# Mutating a minibinder against an OmpA-like domain-containing protein

The target was an OmpA-like domain-containing protein from Alphaproteobacteria.

Target sequence: MPLAGCAGLGLTDGQAPATPAEAAGFQPGSEEEFMLNAGRRIHFAEGSAAIDPEAEAILIRQAAWLNIYPQWLAKVQGHADDPGGEAANKRLSEQRAKAVFDKLVALGVDPQRLWFKGYGIERPETDCDPQDCARLSRQVTVNLRNEFDDSAPQFKRFGR

Starting binder: NYFSKSELKRMLKKIMRGIKEIAKRIAELEASGGDPKEIRKNKADLERLIEVYLEVKELYKNN

Predicted starting complex, target first:
Amino acid sequence: MPLAGCAGLGLTDGQAPATPAEAAGFQPGSEEEFMLNAGRRIHFAEGSAAIDPEAEAILIRQAAWLNIYPQWLAKVQGHADDPGGEAANKRLSEQRAKAVFDKLVALGVDPQRLWFKGYGIERPETDCDPQDCARLSRQVTVNLRNEFDDSAPQFKRFGR
Amino acid sequence: NYFSKSELKRMLKKIMRGIKEIAKRIAELEASGGDPKEIRKNKADLERLIEVYLEVKELYKNN
Repeated sequence: MPLAGCAGLGLTDGQAPATPAEAAGFQPGSEEEFMLNAGRRIHFAEGSAAIDPEAEAILIRQAAWLNIYPQWLAKVQGHADDPGGEAANKRLSEQRAKAVFDKLVALGVDPQRLWFKGYGIERPETDCDPQDCARLSRQVTVNLRNEFDDSAPQFKRFGR
Repeated sequence: NYFSKSELKRMLKKIMRGIKEIAKRIAELEASGGDPKEIRKNKADLERLIEVYLEVKELYKNN
């Protein structure tokens, strides 16, 4: 235990600055905590599926969080509003979703807990100027789930 | 979206309370000459809370 480093609150680091979720009073392991402490959205440059440093920092936090709370599944949802038309946007949104999926797996998340889907232009951002909406739609959302849906390769049909 | 409109409204209130608390903490640290590393940490946390506040507000508007 260091005794000389009282400056900078070193001795109080165990009670030190609350995480954003602790400051807001959300429970550990909740979806609210995920949104606040890890982040839910990854943004992309126009025409790109490249993971930039800001996106990587978010993904590192997401992967660590998902491994602390192994009960969660996650759907990786890709979006686009980019040049090239509807078919090109569908492909780009899938590429973005796959890039995020691959990065989470590389960071140690079990691929059996994840699936991804690109939505192309199907789910645009709306309450904004057109140029801002396009930029905001160029993103991937990592959405927590407690079960697979019919877009997942792991999905099993019920109701026989 | 998993959250009802009333749940999103409660989340917005909680996040705003956290924003106010962290902003107050930053002001206290700056006024007392607090540790620059702690000030930077609290400012980064404040930025994250504001970002999530806006995200939840968007979900609320669309729900």

All structures and outcomes here come from computational prediction and scoring of the interface, and none was confirmed by experiment.

## Mutant 1: Glu7Arg

Binder Glu7, in helix 1, had no assignable contacts because the starting design could not be placed reliably on the target. With arginine there, the mutant scored far above the start and became the running best. Arg7 formed salt bridges with target Glu31 and Glu32, so the charge reversal probably turned repulsion from this acidic patch into attraction.

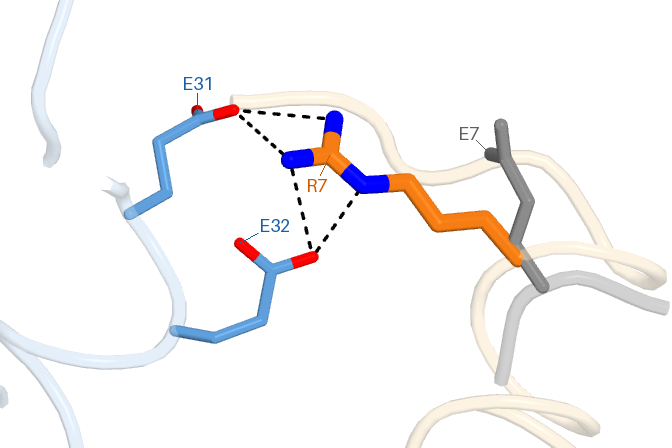
Glu7Arg beside target Glu31 and Glu32, with the old side chain gray, the new one orange and target residues blue. In every panel, a dashed line is a polar contact in that particular model; a bond that most other predictions lack is treated as absent in the text.

## Mutant 2: Asp45Trp

Asp45, in the binder's second helix, rested against target Pro20. Tryptophan was far inferior to it by the score. The ring spread across target Pro17, Ala18, Thr19 and Pro20, while binder Lys41 lost its hydrogen bond to the backbone of target Ala18. Despite the wider contact, it may have been too bulky for this loop.

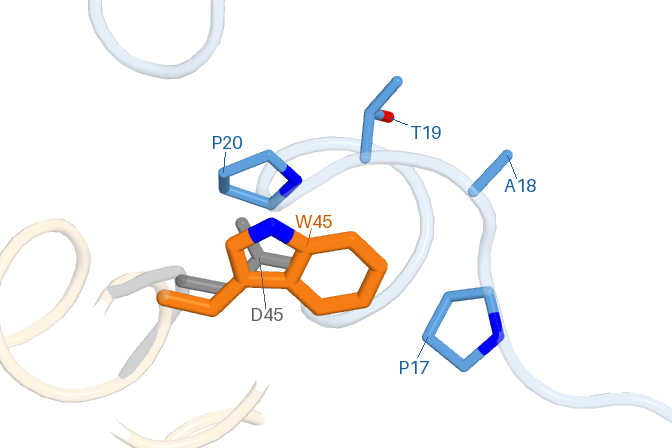
Asp45Trp with target Pro17, Ala18, Thr19 and Pro20.

## Mutant 3: Asn1Gln

The binder's terminal Asn1 hydrogen-bonded to target Glu31 and touched target Leu144. Lengthening it to glutamine left the score about level, and asparagine stayed. Gln1 only grazed the target, which suggests that the original hydrogen bond contributed little.

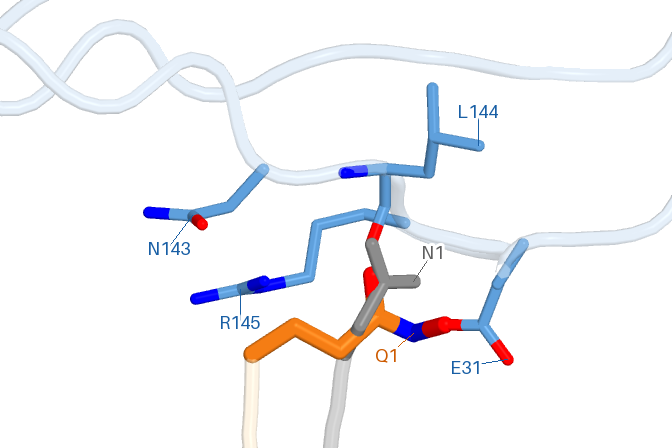
Asn1Gln near target Glu31, Asn143, Leu144 and Arg145.

## Mutant 4: Val52Leu

Binder Val52, in helix 2, sat against Met35 and Leu36 of a target helix. The leucine mutant scored far below the running best. Leu52 kept both partners and reached target Phe26, but binder Met11 lost that ring and binder Arg48 came off target Pro20. The extra carbon seems to have disturbed the neighboring packing.

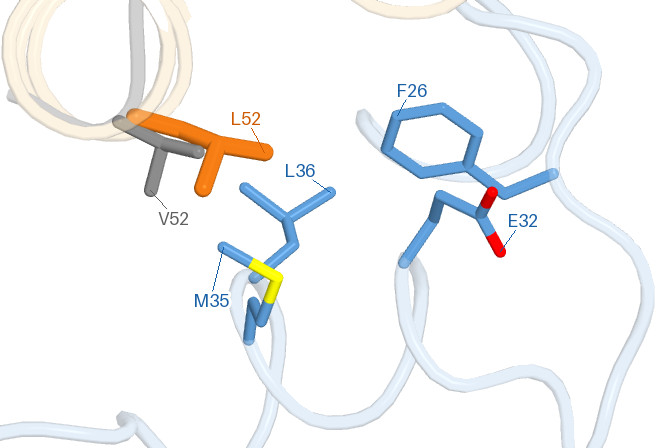
Val52Leu among target Phe26, Glu32, Met35 and Leu36.

## Mutant 5: Lys14Phe and Gly18Met

In binder helix 1, Lys14 lay against target Phe26, and Gly18 skimmed target Ala23 and Ala24. Mutating both put the score far below the running best. No reliable binding arrangement was predicted, leaving no contacts to interpret. Methionine may not have fitted where glycine had been, but the two mutations were not separated.

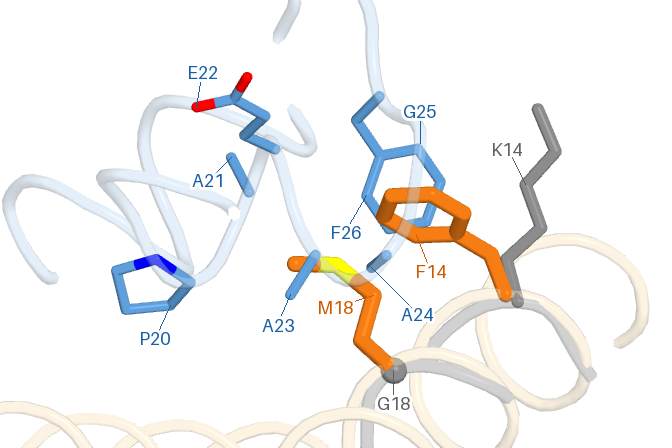
Lys14Phe and Gly18Met overlaid on the earlier design's pose, alongside target Pro20 through Phe26.

## Mutant 6: Arg7Pro and Val52Leu

Binder Arg7 paired with target Glu31 and Glu32, while binder Val52 touched target Met35 and Leu36. This double mutant was far inferior by the score and could not be positioned with confidence. Leucine had already done poorly alone, and proline probably added to the damage by removing the charge and straining helix 1.

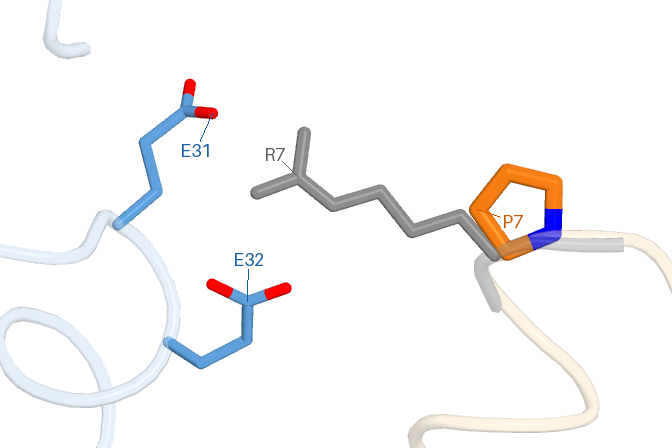
Arg7Pro superimposed on the earlier design's pose, with target Glu31 and Glu32.

## Mutant 7: Asp45Ile

Binder Asp45, still lying on target Pro20, was changed to isoleucine. The result scored above the running best, and Ile45 was carried forward with Arg7. It packed against target Thr19 and Pro20, while binder Lys41 traded its hydrogen bond to target Ala18 for simple packing. A compact hydrophobic side chain likely suited this uncharged surface better than a carboxylate or a large ring.

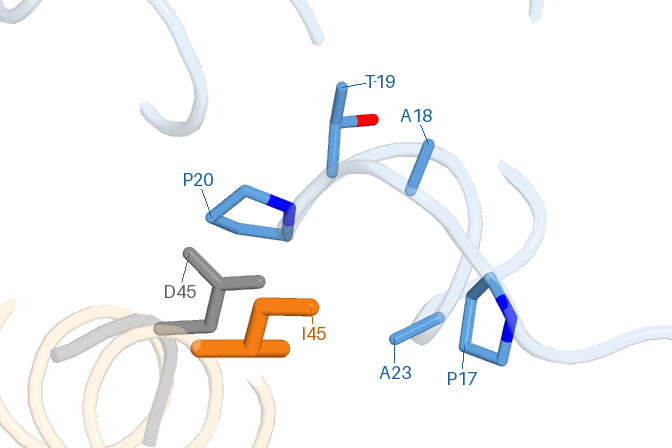
Asp45Ile with target Pro17 through Pro20 and Ala23.

## Mutant 8: Arg25Phe and Val52Met

Arg25 in binder helix 1 touched target Ala16, and binder Val52 met target Met35 and Leu36. Together, the mutations scored far below the new running best. Both replacements kept those partners, and Phe25 added target Cys6, but binder Ile22 lost target Ala23 and binder Glu55 lost target Met35. Crowding at position 52 is plausible, although Phe25 could share the blame.

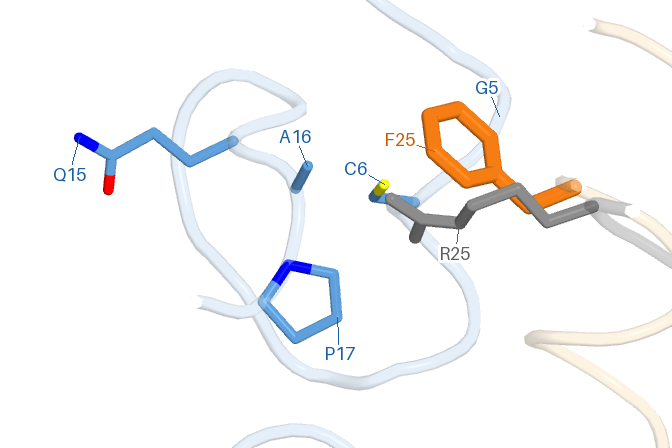
Arg25Phe near target Gly5, Cys6 and Gln15 through Pro17.

## Mutant 9: Leu59Glu

Leu59, late in binder helix 2, made only glancing contact with target Met35 and Arg40. Glutamate scored about the same and was not kept. It formed a salt bridge with target Arg40, while target Met35 gained contact with binder Met11 and lost it with binder Glu55. The new ion pair may have only just repaid the cost of shedding water.

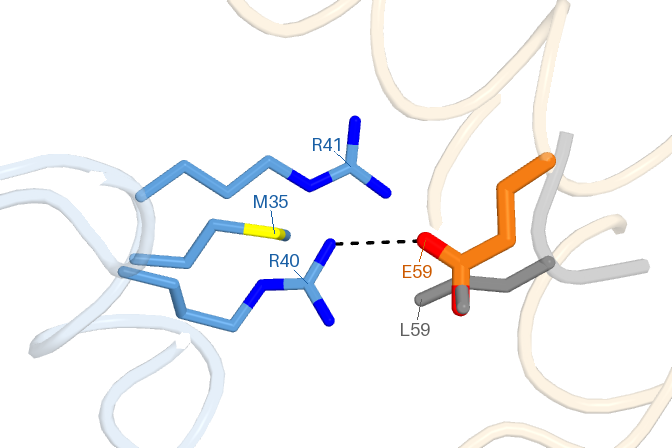
Leu59Glu beside target Met35, Arg40 and Arg41.

## Mutant 10: Val52Leu with Ile45 present

Binder Val52, still against target Met35 and Leu36, was changed to leucine in the design carrying Ile45. The score fell far below the running best. Leu52 retained both partners, but the binder shifted on the target, again suggesting little spare room here.

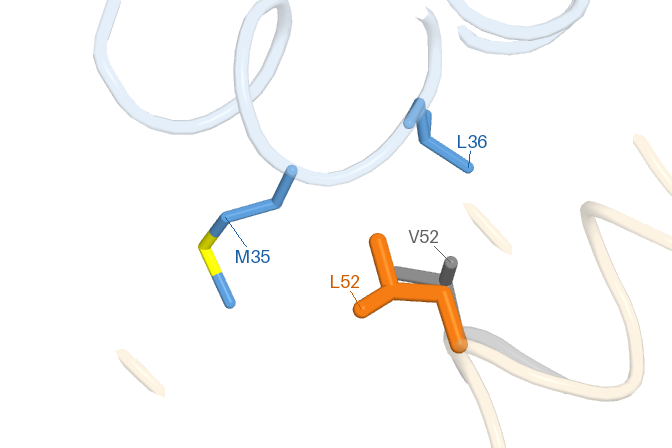
Val52Leu with target Met35 and Leu36.

## Mutant 11: Arg7Gly and Ile45Met

This pair replaced binder Arg7, which bridged to target Glu31 and Glu32, and binder Ile45, which covered target Thr19 and Pro20. By the score, it was inferior to the running best. Gly7 made no consistent contact, whereas Met45 stretched along target Pro17 through Pro20. The missing salt bridges are a likely cause, though methionine's own effect was not isolated.

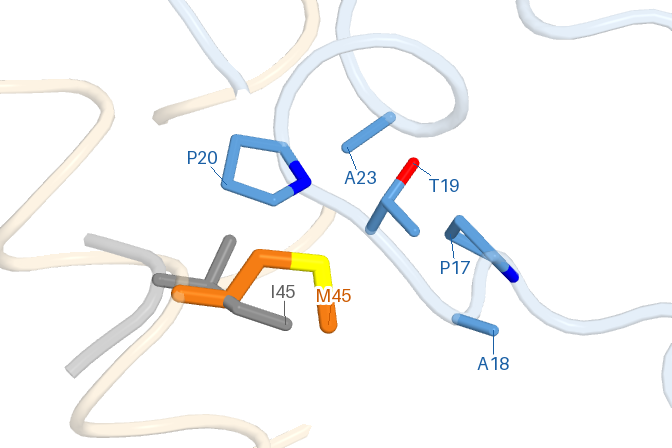
Ile45Met alongside target Pro17 through Pro20 and Ala23.

## Mutant 12: Lys41Ala and Val52Glu

In binder helix 2, Lys41 leaned on target Ala18, and Val52 on target Met35 and Leu36. The mutant scored far below the running best. Ala41 no longer held the target, the binder moved, and its Glu55 lost a salt bridge to target Arg40. Glu52 remained against valine's hydrophobic partners, probably a costly place for a charge, although either mutation could have contributed.

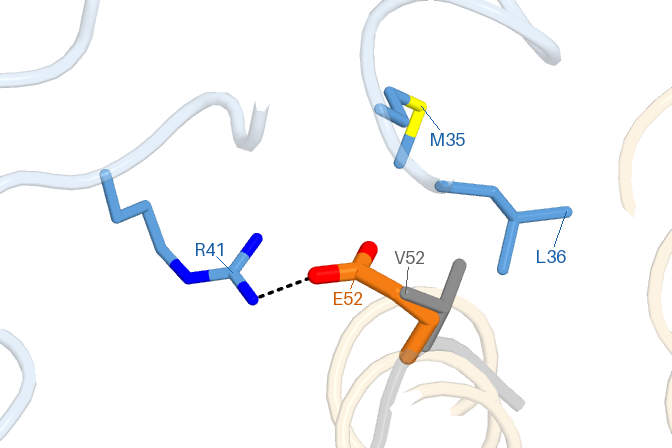
Val52Glu near target Met35, Leu36 and Arg41.

## Mutant 13: Gly18Arg

Binder Gly18 just brushed target Ala23. Arginine in its place proved far inferior by the score. It touched target Ala23 and Ala24 and hydrogen-bonded to the former's backbone, but the binder shifted, and its Ile22, Lys41 and Ile45 each lost a contact. Glycine probably allowed a close approach that a long side chain prevented.

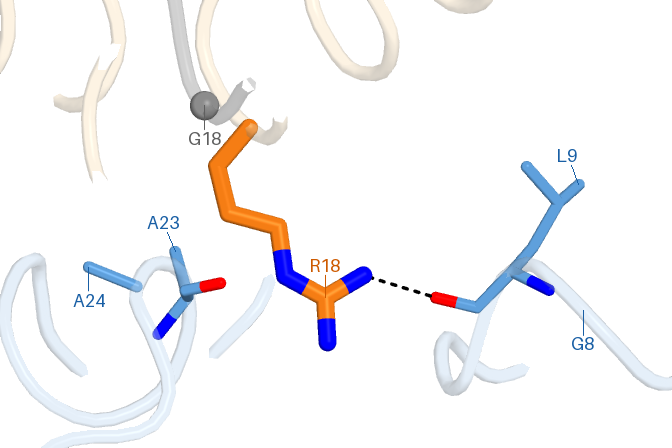
Gly18Arg with target Gly8, Leu9, Ala23 and Ala24.

## Mutant 14: Glu58Arg and Leu59Glu

Glu58 in binder helix 2 formed a salt bridge with target Arg41 but also lay near the negative target Glu125. Binder Leu59 lightly touched target Met35 and Arg40. The double mutant was superior by the score, and both mutations joined the running best.

Arg58 packed against target Leu136, though now close to the positive target Arg41, and Glu59 paired with target Arg40. Binder Tyr2 also gained a hydrogen bond to target Glu31. Because Leu59Glu alone had changed little, the gain apparently needed Glu58Arg, acting by itself or with its neighbor. The added packing and relief of the repulsion from target Glu125 could explain it.

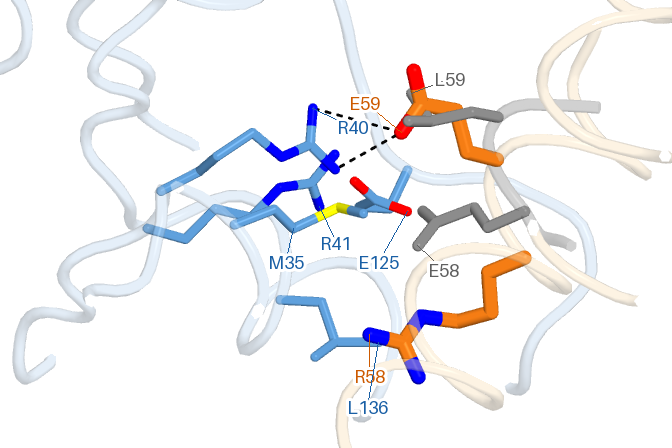
Glu58Arg and Leu59Glu among target Met35, Arg40, Arg41, Glu125 and Leu136.

## Mutant 15: Met11Ile

Met11, in binder helix 1, nestled against target Phe26, Glu32 and Met35. Isoleucine scored about level with the running best, so methionine remained. Ile11 reached the same residues, suggesting that either hydrophobic shape could serve here.

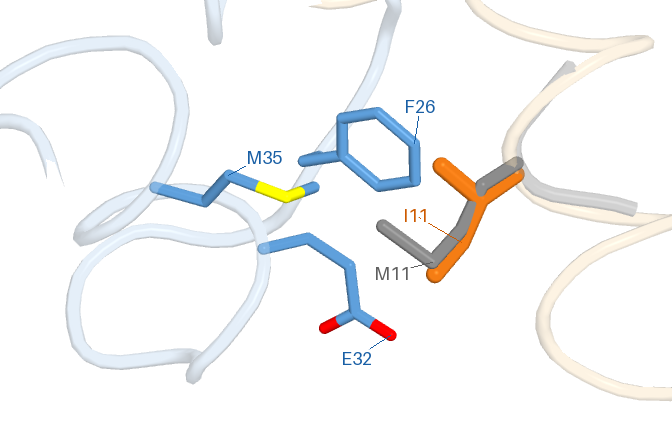
Met11Ile with target Phe26, Glu32 and Met35.

## Mutant 16: Ile22Thr and Ile26Val

Further along binder helix 1, Ile22 contacted target Pro17 and Ala23, while Ile26 had no regular target partner. Shrinking both left the score essentially unchanged, and neither mutation was adopted. Thr22 only skimmed target Ala23 and Val26 stayed off the interface, so this bit of packing appeared dispensable.

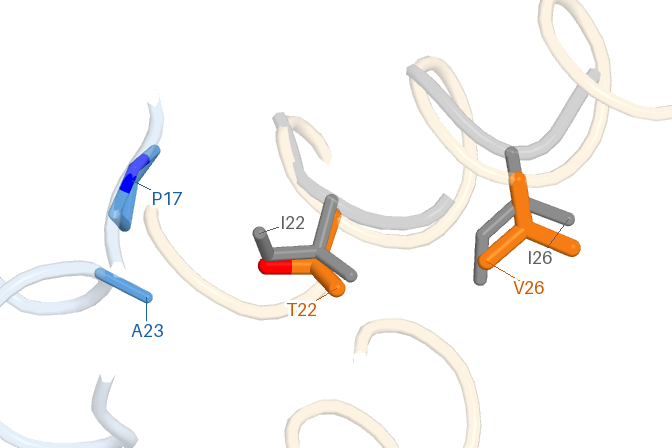
Ile22Thr and Ile26Val with target Pro17 and Ala23.

## Mutant 17: Tyr2Lys and Met11Ile

Tyr2, in the binder's opening loop, touched target Glu31, Asn143 and Leu144, hydrogen-bonding to Glu31 and the Leu144 backbone. Binder Met11 lay on target Phe26, Glu32 and Met35. The mutant roughly tied with the running best and was not retained. Ile11 preserved the packing, but Lys2 made no lasting contact. Since Met11Ile alone was also neutral, tyrosine seemingly mattered less than its contacts implied.

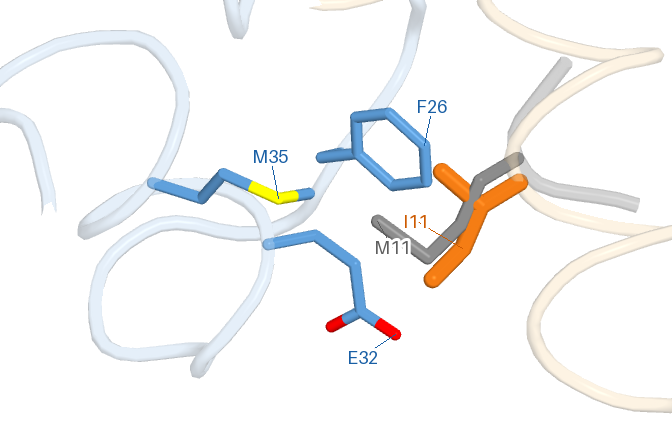
Met11Ile in the double mutant, beside target Phe26, Glu32 and Met35.

## Mutant 18: Ile22Phe and Glu55Trp

Binder Ile22 sat on target Pro17 and Ala23, and Glu55 in binder helix 2 formed salt bridges with target Arg40 and Arg41. With both made aromatic, the design scored far below the running best. Phe22 kept its partners and Trp55 lay against target Arg41, His43, Glu125 and Leu136, but those salt bridges vanished and the binder moved. Lost charge pairing, added bulk at either site, or both may have been responsible.

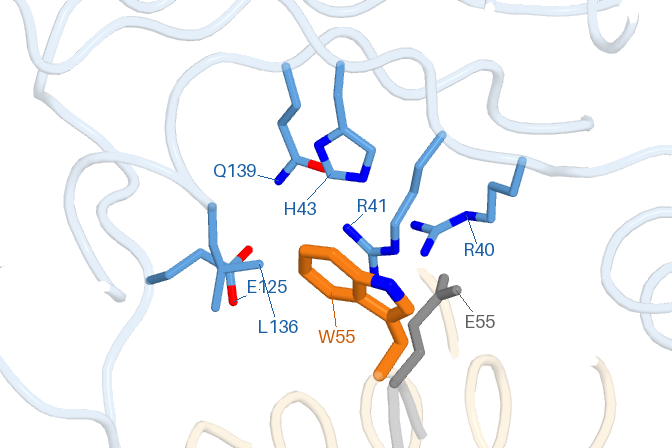
Glu55Trp among target Arg40, Arg41, His43, Glu125, Leu136 and Gln139.

## Mutant 19: Ile45His

Binder Ile45, against target Thr19 and Pro20, was replaced with histidine. This scored below the running best, and isoleucine stayed. His45 kept both contacts and added a hydrogen bond to the backbone of target Pro17. A flat, polar ring presumably matched this surface less well than a branched aliphatic group.

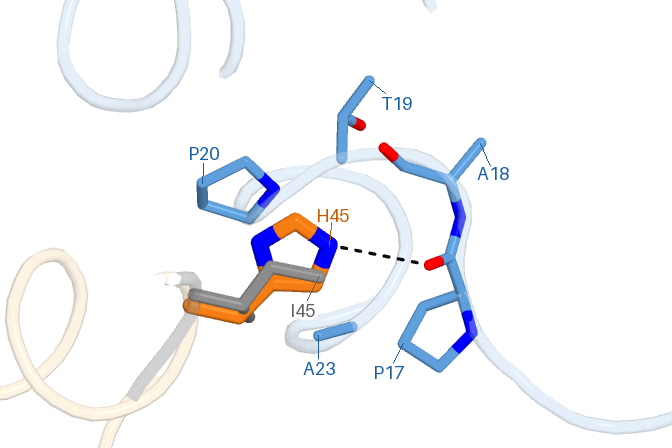
Ile45His with target Pro17 through Pro20 and Ala23.

## What the predictions favored

The best design overall carried Glu7Arg, Asp45Ile, Glu58Arg and Leu59Glu. It scored far above the start and had a confidently predicted interface.

Final binder: NYFSKSRLKRMLKKIMRGIKEIAKRIAELEASGGDPKEIRKNKAILERLIEVYLEVKREYKNN

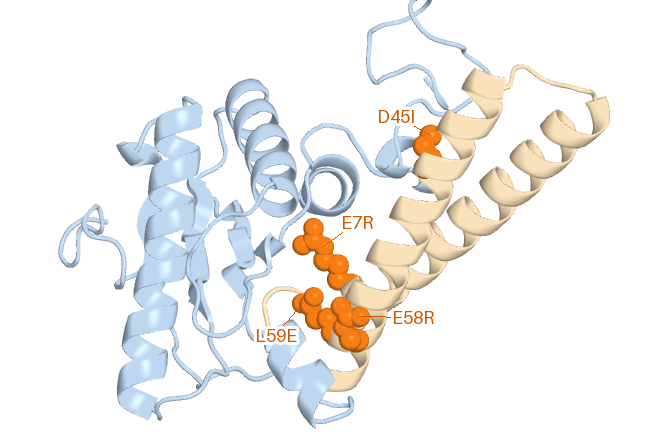
The final complex, with the target pale blue, the binder pale orange and side chains that differ from the start as orange spheres.

The predictions favored matched charges around a closely fitted hydrophobic center. Arginine at binder position 7, facing target Glu31 and Glu32, gave the largest gain. Target Arg40 and Arg41 were met by binder Glu55, with Glu59 also reaching Arg40, while binder Arg58 lay on target Leu136.

In the center, binder Met11, Lys14 and Ile15 covered target Phe26, and binder Val52 met target Met35 and Leu36. The preferred binder residues were a small hydrophobic valine at 52, a compact isoleucine at 45, glycine at 18, and either methionine or isoleucine at 11. Binder positions 1, 2 and 26 tolerated the changes tried, and 22 accepted threonine.

For predicted binding, the things to avoid were larger or charged residues at 52, long side chains at 18, aromatic rings at 45 and, judging from double mutants, loss of the charges at 7 and 55. Extra contacts at a mutated site were a poor guide, since they often came at the expense of packing elsewhere.